# A nanobody against an Adlercreutzia equolifaciens PIN domain protein

A methionine at the very start of the target chain sits in this site, along with two adjacent aspartates and a largely hydrophobic C-terminal stretch. The target is a PIN domain-containing protein from Adlercreutzia equolifaciens, and the binder is a nanobody, numbered sequentially rather than by an antibody scheme. All structures and outcomes here are computed predictions, untested by experiment.

Target sequence: MRVLVDTDVWLDVALGRDGHDASLAALYGCIDDGIVMTAAATTLRDAFTIASAADGCTIAYEMLERLMDLAEILPVDSIVCRSALQLRLSSYGDSIIAACARTESIDLVITRNTEPFLSLGIPASTPDEFIEKLGFTAIELGAL

Starting nanobody: EVQLVESGGGLVQAGGSLRLSCVASGITLDIGATAWYRQPPGNERDWVATIRSSRTKYADSVKGRFTVSRDNAKNTLYLQMNSLEPEDTATYYCWDKWNDIWGQGTLVTVSS

Computed backbone of the complex, before any changes:
Amino acid sequence: MRVLVDTDVWLDVALGRDGHDASLAALYGCIDDGIVMTAAATTLRDAFTIASAADGCTIAYEMLERLMDLAEILPVDSIVCRSALQLRLSSYGDSIIAACARTESIDLVITRNTEPFLSLGIPASTPDEFIEKLGFTAIELGAL
Amino acid sequence: EVQLVESGGGLVQAGGSLRLSCVASGITLDIGATAWYRQPPGNERDWVATIRSSRTKYADSVKGRFTVSRDNAKNTLYLQMNSLEPEDTATYYCWDKWNDIWGQGTLVTVSS
């Protein structure tokens, strides 16, 4: 199973933002179950820009190293960019993620905002929905 | 066709042991939690045990007597039941949470 982890999910973990615990649990759930994590190449630039502004360049590069150790990086070439242009989502970044998901055998997009992807027929879940579906908290609590 | 099929149920005397199997076809059991539930005659379905990855959890009534395991290579969930009691008499079901699918059940009867 291959999942595409959206930029905001990576940043929730790296910067300790609201939703940190759910986003971190989603990443651990993937590792535990041997789910292949992926990220679009544009996520690296976007995440670096935001992390560098928050915590400085050295920390931002360390975050990218960890991200690339955890995830396969998906190409964003001219074909992906043109496909994204035709999708016309309200965010071109979301359009790129959607185009990558279609071209790279992605089974699920993990994102804070599922609606754009679901509107295109692309399977998507929030980190909270994903960890619930895995039964992550059921092991902690006992019952499903 | 996607299905879960339980087997290994039967009649056993109190203090005995049984091993239940749940074989998946059309799906894999390697993603997320899988669980055993049981339904005693005339009662609701009760949770028994859950496994996700290598982590397990048990209902208090079966702790120390039952062991859940999963063999991903065989696509099979197991329940080893030891020191069986008449109160363990039920139809046992496996459930795969990720696919939200139940097996048909296997009957276990524990006699005095």

Each step applies several replacements to the baseline, the best design so far.

## Step 1: T50D+R52H

T50D+R52H gives a large predicted loss. In the baseline's CDR2, Thr50 rests against target Ile139 and Leu144, while Arg52 forms salt bridges with target Asp32 and Asp33. The variant has no reliable placement, plausibly because it trades a long cation for histidine and puts an acid beside hydrophobic residues.

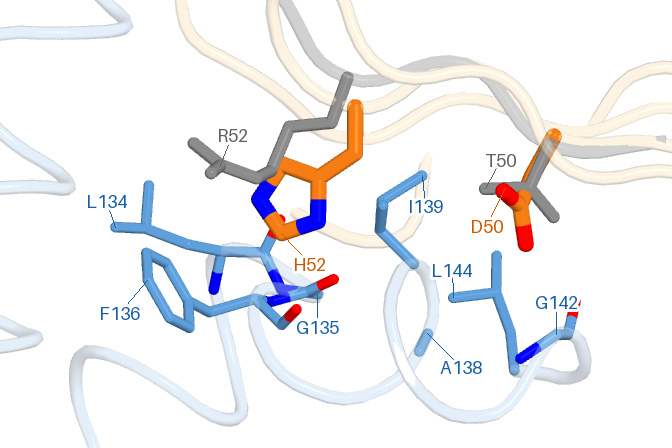
T50D+R52H overlaid on the baseline pose near target Phe136, Ile139 and Leu144, with old side chains gray, new ones orange and target residues blue. Dashes in these pictures mark polar contacts in a single prediction; some don't hold up in repeat predictions, and the text doesn't count them.

## Step 2: I31A+G32E+R52F+S53Y

I31A+G32E+R52F+S53Y is strongly disfavored by the calculation, which settles on no pose. Alanine would shrink the contact of CDR1 Ile31 with target Met1 and Ile35. Adding glutamate near the target's aspartates while removing their arginine partner may also contribute.

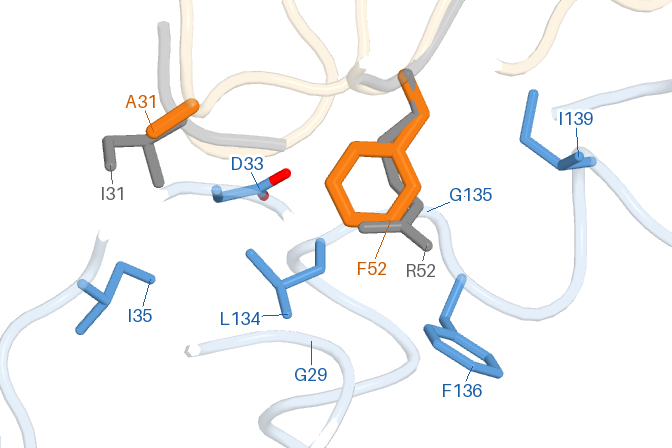
R52F and I31A on the baseline pose, with target Asp33, Ile35 and Phe136.

## Step 3: G32Y+W98R

G32Y+W98R underperforms badly in silico, leaving the pose uncertain. Binder Gly32 makes a backbone hydrogen bond to target Asp33, and CDR3 Trp98 lies against target Met1, Phe130, Lys133 and Leu134. Tyrosine may crowd the first contact, and arginine seems ill suited to the second, mostly nonpolar surface.

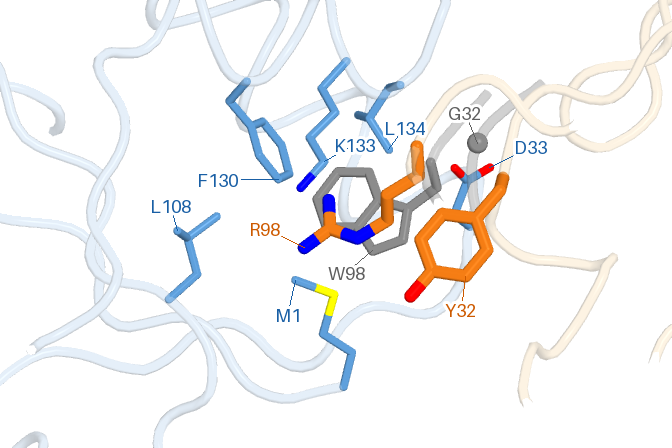
G32Y+W98R on the baseline pose, with target Met1, Asp33 and Leu134.

## Step 4: S53G+K57N

S53G+K57N is predicted to improve binding and becomes the baseline. In CDR2, position 53 gives up marginal contact with the target's aspartates, and position 57 moves from target Gly142 to graze Thr137. The pose shifts: binder Arg52 exchanges target Asp33 for Glu140, which binder Arg55 also reaches. Neither new residue makes a substantial contact, so the benefit may be indirect, perhaps through glycine's backbone freedom.

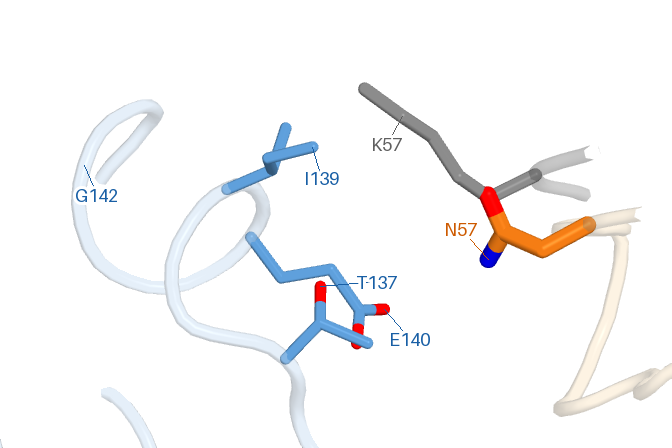
K57N with target Thr137, Ile139, Glu140 and Gly142.

## Step 5: D30N+I31V+G32D+R52K

A large predicted loss follows D30N+I31V+G32D+R52K, with no dependable pose. Binder Arg52 bridges target Asp32 and Glu140, and lysine keeps its charge but lacks its broad hydrogen-bonding group. The aspartate replacing binder Gly32 could equally be responsible, by repelling target Asp33.

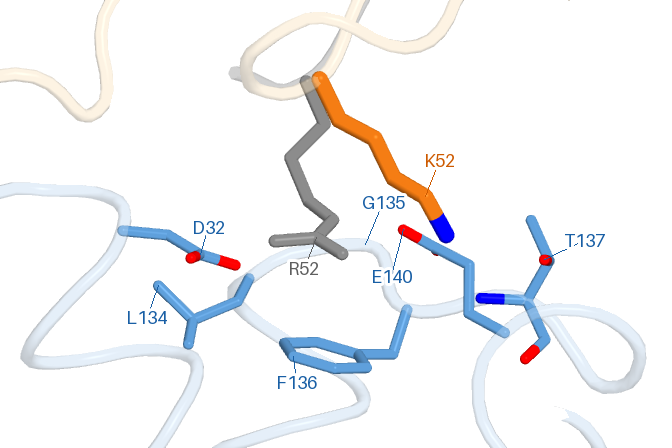
R52K on the baseline pose, with target Asp32, Phe136 and Glu140.

## Step 6: D30R+R55Y+N57L+W98R

The calculation strongly disfavors D30R+R55Y+N57L+W98R and cannot place it reliably. The replacements remove binder Arg55's salt bridge to target Glu140 and the Trp98 ring that covers target Met1 and Leu134. Any attraction between the new binder Arg30 and target Asp33 appears insufficient to compensate.

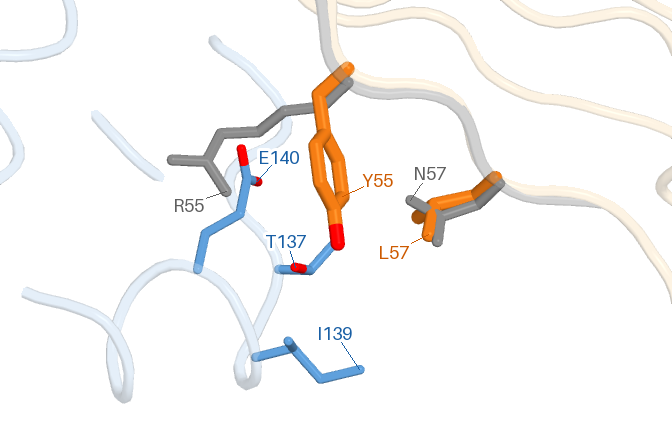
R55Y and N57L on the baseline pose, with target Thr137, Ile139 and Glu140.

## Step 7: T50I+R55L

T50I+R55L is predicted to impair binding severely, and no clear pose emerges. Leucine cannot keep binder Arg55's salt bridge with target Glu140. Binder Thr50 has no stable target contact in this baseline, so the contacts do not explain any cost of isoleucine.

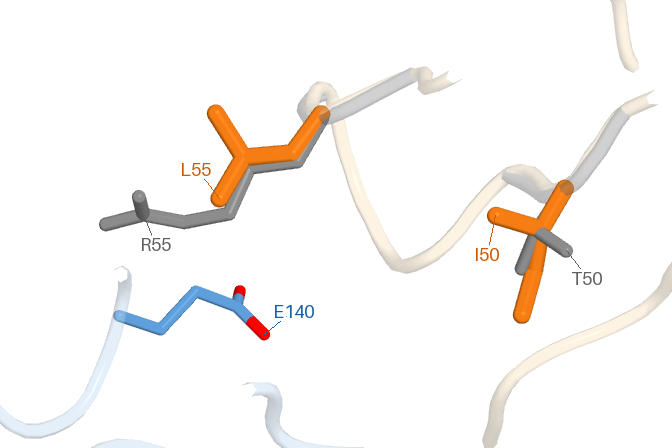
T50I+R55L on the baseline pose, with target Glu140.

## Step 8: I31F+G32P+A33P+N57F

I31F+G32P+A33P+N57F falls far below the baseline in silico and lacks a settled pose. Binder Gly32 and Ala33 hydrogen-bond through their backbones to target Asp33 and Leu134, respectively. Proline has no amide hydrogen and restricts the backbone, so two in succession probably disrupt this arrangement.

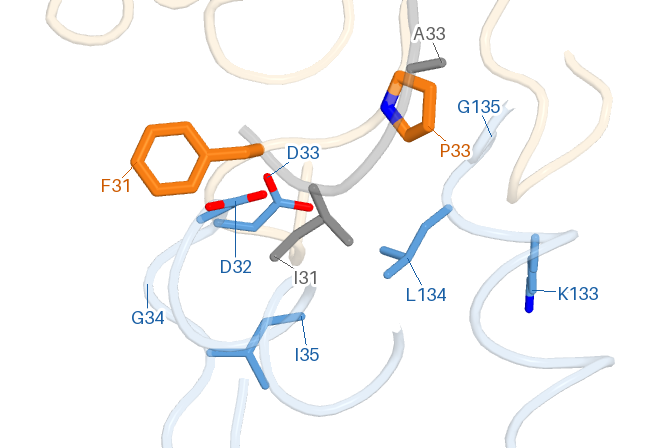
I31F and A33P on the baseline pose, with target Asp33, Ile35 and Leu134.

## Step 9: D30Q+I31Y+R55L+K97G

D30Q+I31Y+R55L+K97G brings a predicted gain and is carried forward. In CDR1, Gln30 hydrogen-bonds to the backbone of target Asp33, which the former aspartate only brushes. Tyr31 keeps isoleucine's contacts with target Met1 and Ile35 and adds a hydrogen bond to the Met1 backbone. Binder Leu55 meets target Ile139 instead of Glu140, and Gly97 gives up lysine's contacts, including a salt bridge to target Glu132.

The pose shifts too. Binder Trp47 engages target Gly142, Thr50 returns to target Ile139, Arg52 leaves target Glu140 and again pairs with both aspartates, and Trp98 loses target Phe130. New hydrogen bonds and nonpolar contacts may outweigh the lost salt bridges, though no single replacement can be credited. R55L also appears in step 7, so either its effect depends on context or T50I drives that loss.

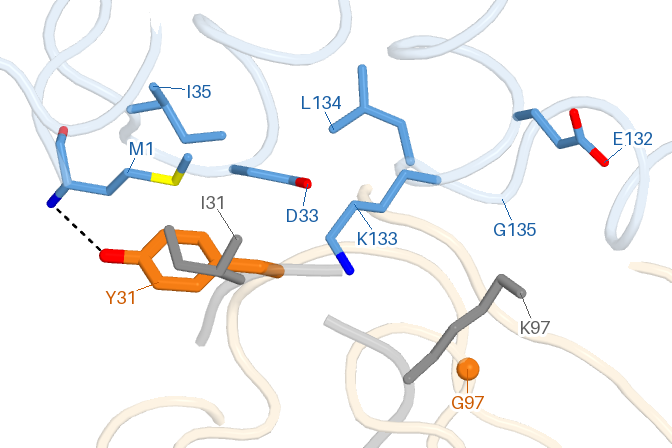
I31Y and K97G with target Met1, Ile35, Glu132 and Lys133.

## Step 10: Y31W+N57I

Y31W+N57I underperforms the new baseline by a wide margin in silico. Binder Trp31 still contacts target Met1 and Ile35, and Ile57 still contacts target Ile139, but the hydrogen bonds from Tyr31 and Asn57 to the target backbone disappear. Binder Thr50 also loses its packing, and Arg52 and Ser54 lose hydrogen bonds. Nonpolar contact alone seems a poor substitute for the polar groups.

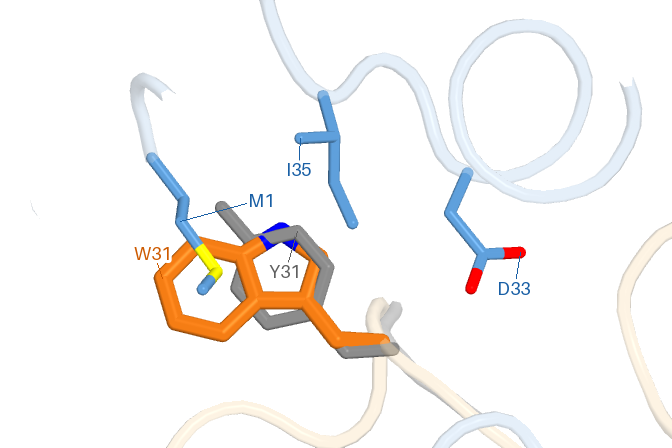
Y31W with target Met1, Asp33 and Ile35.

## Step 11: A33L+T50I

For A33L+T50I the predicted loss is large and the pose unresolved. Binder Ala33 lightly contacts target Leu134, Gly135 and Ala138, while Thr50 sits against target Ile139. Both replacements add bulk where there may be little room.

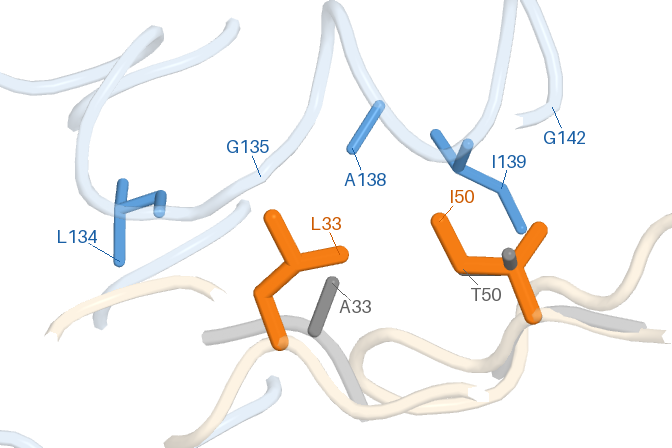
A33L+T50I on the baseline pose, with target Leu134, Ala138 and Ile139.

## Step 12: Y31I+I51V+T56S+W98L

Y31I+I51V+T56S+W98L is heavily disfavored by the calculation, without a trustworthy pose. The changes at binder positions 51 and 56 are conservative and peripheral. Losing the aromatic rings of Tyr31 and Trp98, both against target Met1, is the likelier cause.

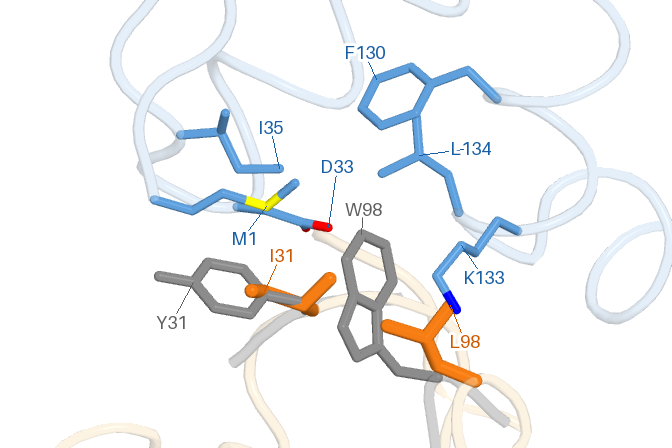
W98L and Y31I on the baseline pose, with target Met1, Ile35 and Leu134.

## Step 13: T50Y+S54H

T50Y+S54H is predicted to impair binding greatly, and its placement is uncertain. Tyrosine may not fit where binder Thr50 meets target Ile139. CDR2 Ser54 hydrogen-bonds to target Asp32 through both backbone and side chain, a compact arrangement that histidine is unlikely to reproduce.

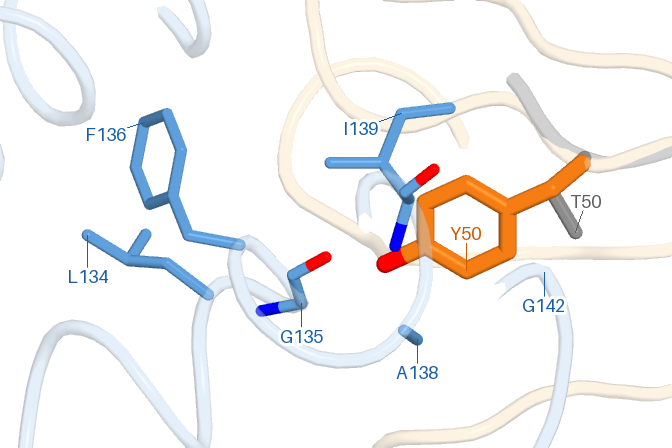
T50Y on the baseline pose, with target Ala138, Ile139 and Gly142.

## Step 14: G32W+S54H

With G32W+S54H, the design underperforms sharply in silico and finds no reliable pose. Tryptophan could push binder position 32 away from target Asp33, while histidine removes the hydroxyl that meets target Asp32.

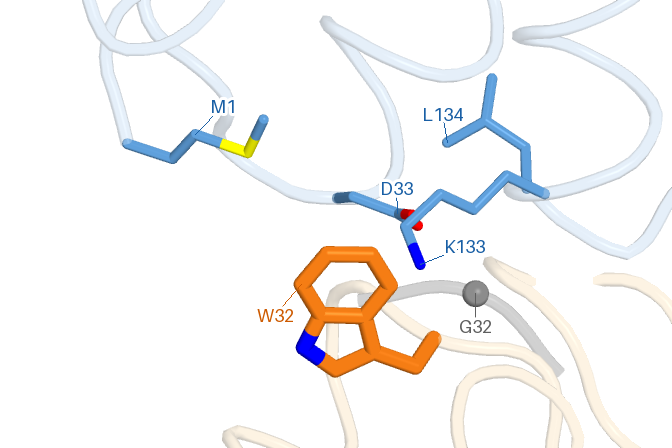
G32W on the baseline pose, with target Met1, Asp33 and Leu134.

## Step 15: G32F+S54D

G32F+S54D produces a large predicted loss and no convincing pose. Phenylalanine raises the same possibility of crowding at binder Gly32, and aspartate at binder position 54 would face target Asp32 with a like charge.

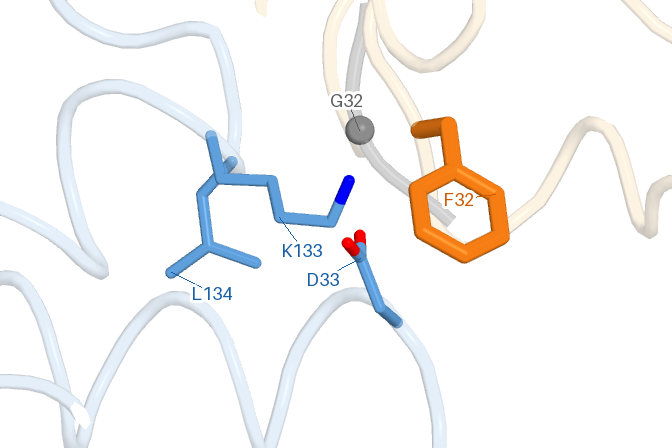
G32F on the baseline pose, with target Asp33, Lys133 and Leu134.

## Step 16: R52S+W98R

The calculation strongly disfavors R52S+W98R, leaving its orientation undefined. Serine cannot replace binder Arg52's salt bridges to the target's aspartates, and is probably too short to reach target Leu134, Phe136 and Ile139. W98R also removes the ring lying against target Met1 and places a positive charge near target Lys133.

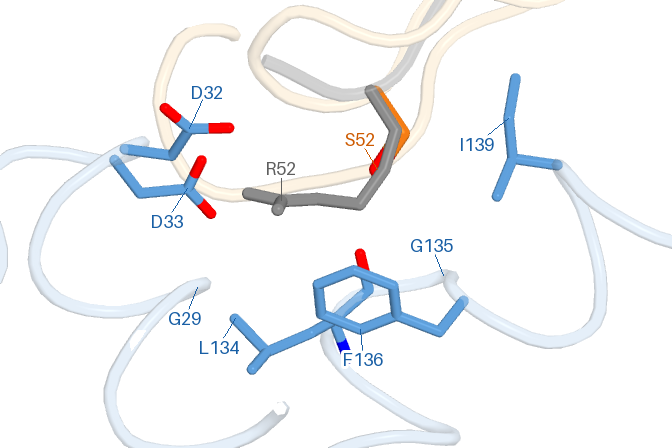
R52S on the baseline pose, with target Asp32, Asp33 and Phe136.

## Step 17: Q30Y+Y31H+T50I+N57L

Q30Y+Y31H+T50I+N57L underperforms greatly in silico, with no secure placement. Binder Gln30, Tyr31 and Asn57 hydrogen-bond to the target backbone at Asp33, Met1 and Ile139, respectively. The replacements probably displace or remove those bonding groups, while isoleucine enlarges position 50.

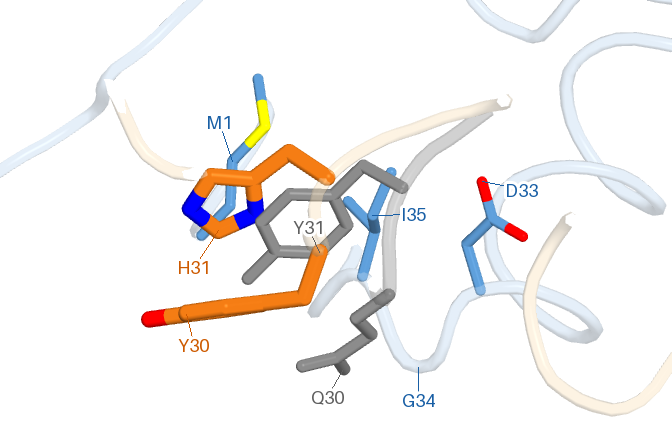
Y31H and Q30Y with target Met1, Asp33 and Ile35.

## What this target wants from a binder

The best design is that of step 9, which carries D30Q+I31Y+S53G+R55L+K57N+K97G. It far outperforms the start in silico, and its interface is predicted with moderate confidence.

Final nanobody: EVQLVESGGGLVQAGGSLRLSCVASGITLQYGATAWYRQPPGNERDWVATIRGSLTNYADSVKGRFTVSRDNAKNTLYLQMNSLEPEDTATYYCWDGWNDIWGQGTLVTVSS

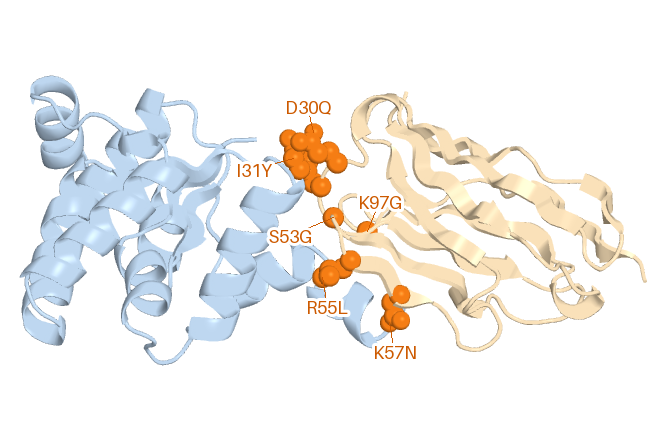
The final complex, with the target pale blue, the binder pale orange and side chains that differ from the start as orange spheres.

The predictions favor a binder that meets target Asp32 and Asp33 with arginine at 52, a small hydroxyl at 54, glycine at 32 and a neutral amide at 30. Around target Met1 they favor the binder's aromatic Tyr31 and Trp98. Along the target's C-terminal stretch, binder Thr50, Leu55 and Asn57 combine nonpolar contact with a hydrogen bond at target Ile139, and framework Trp47 covers target Gly142 and Ala143.

The calculations argue against replacing binder Arg52 or Trp98, enlarging positions 32, 33 or 50, facing the aspartates with acids, and trading the polar groups of Tyr31 and Asn57 for hydrophobic bulk. Because every step combines replacements, each preference at a single position remains an inference.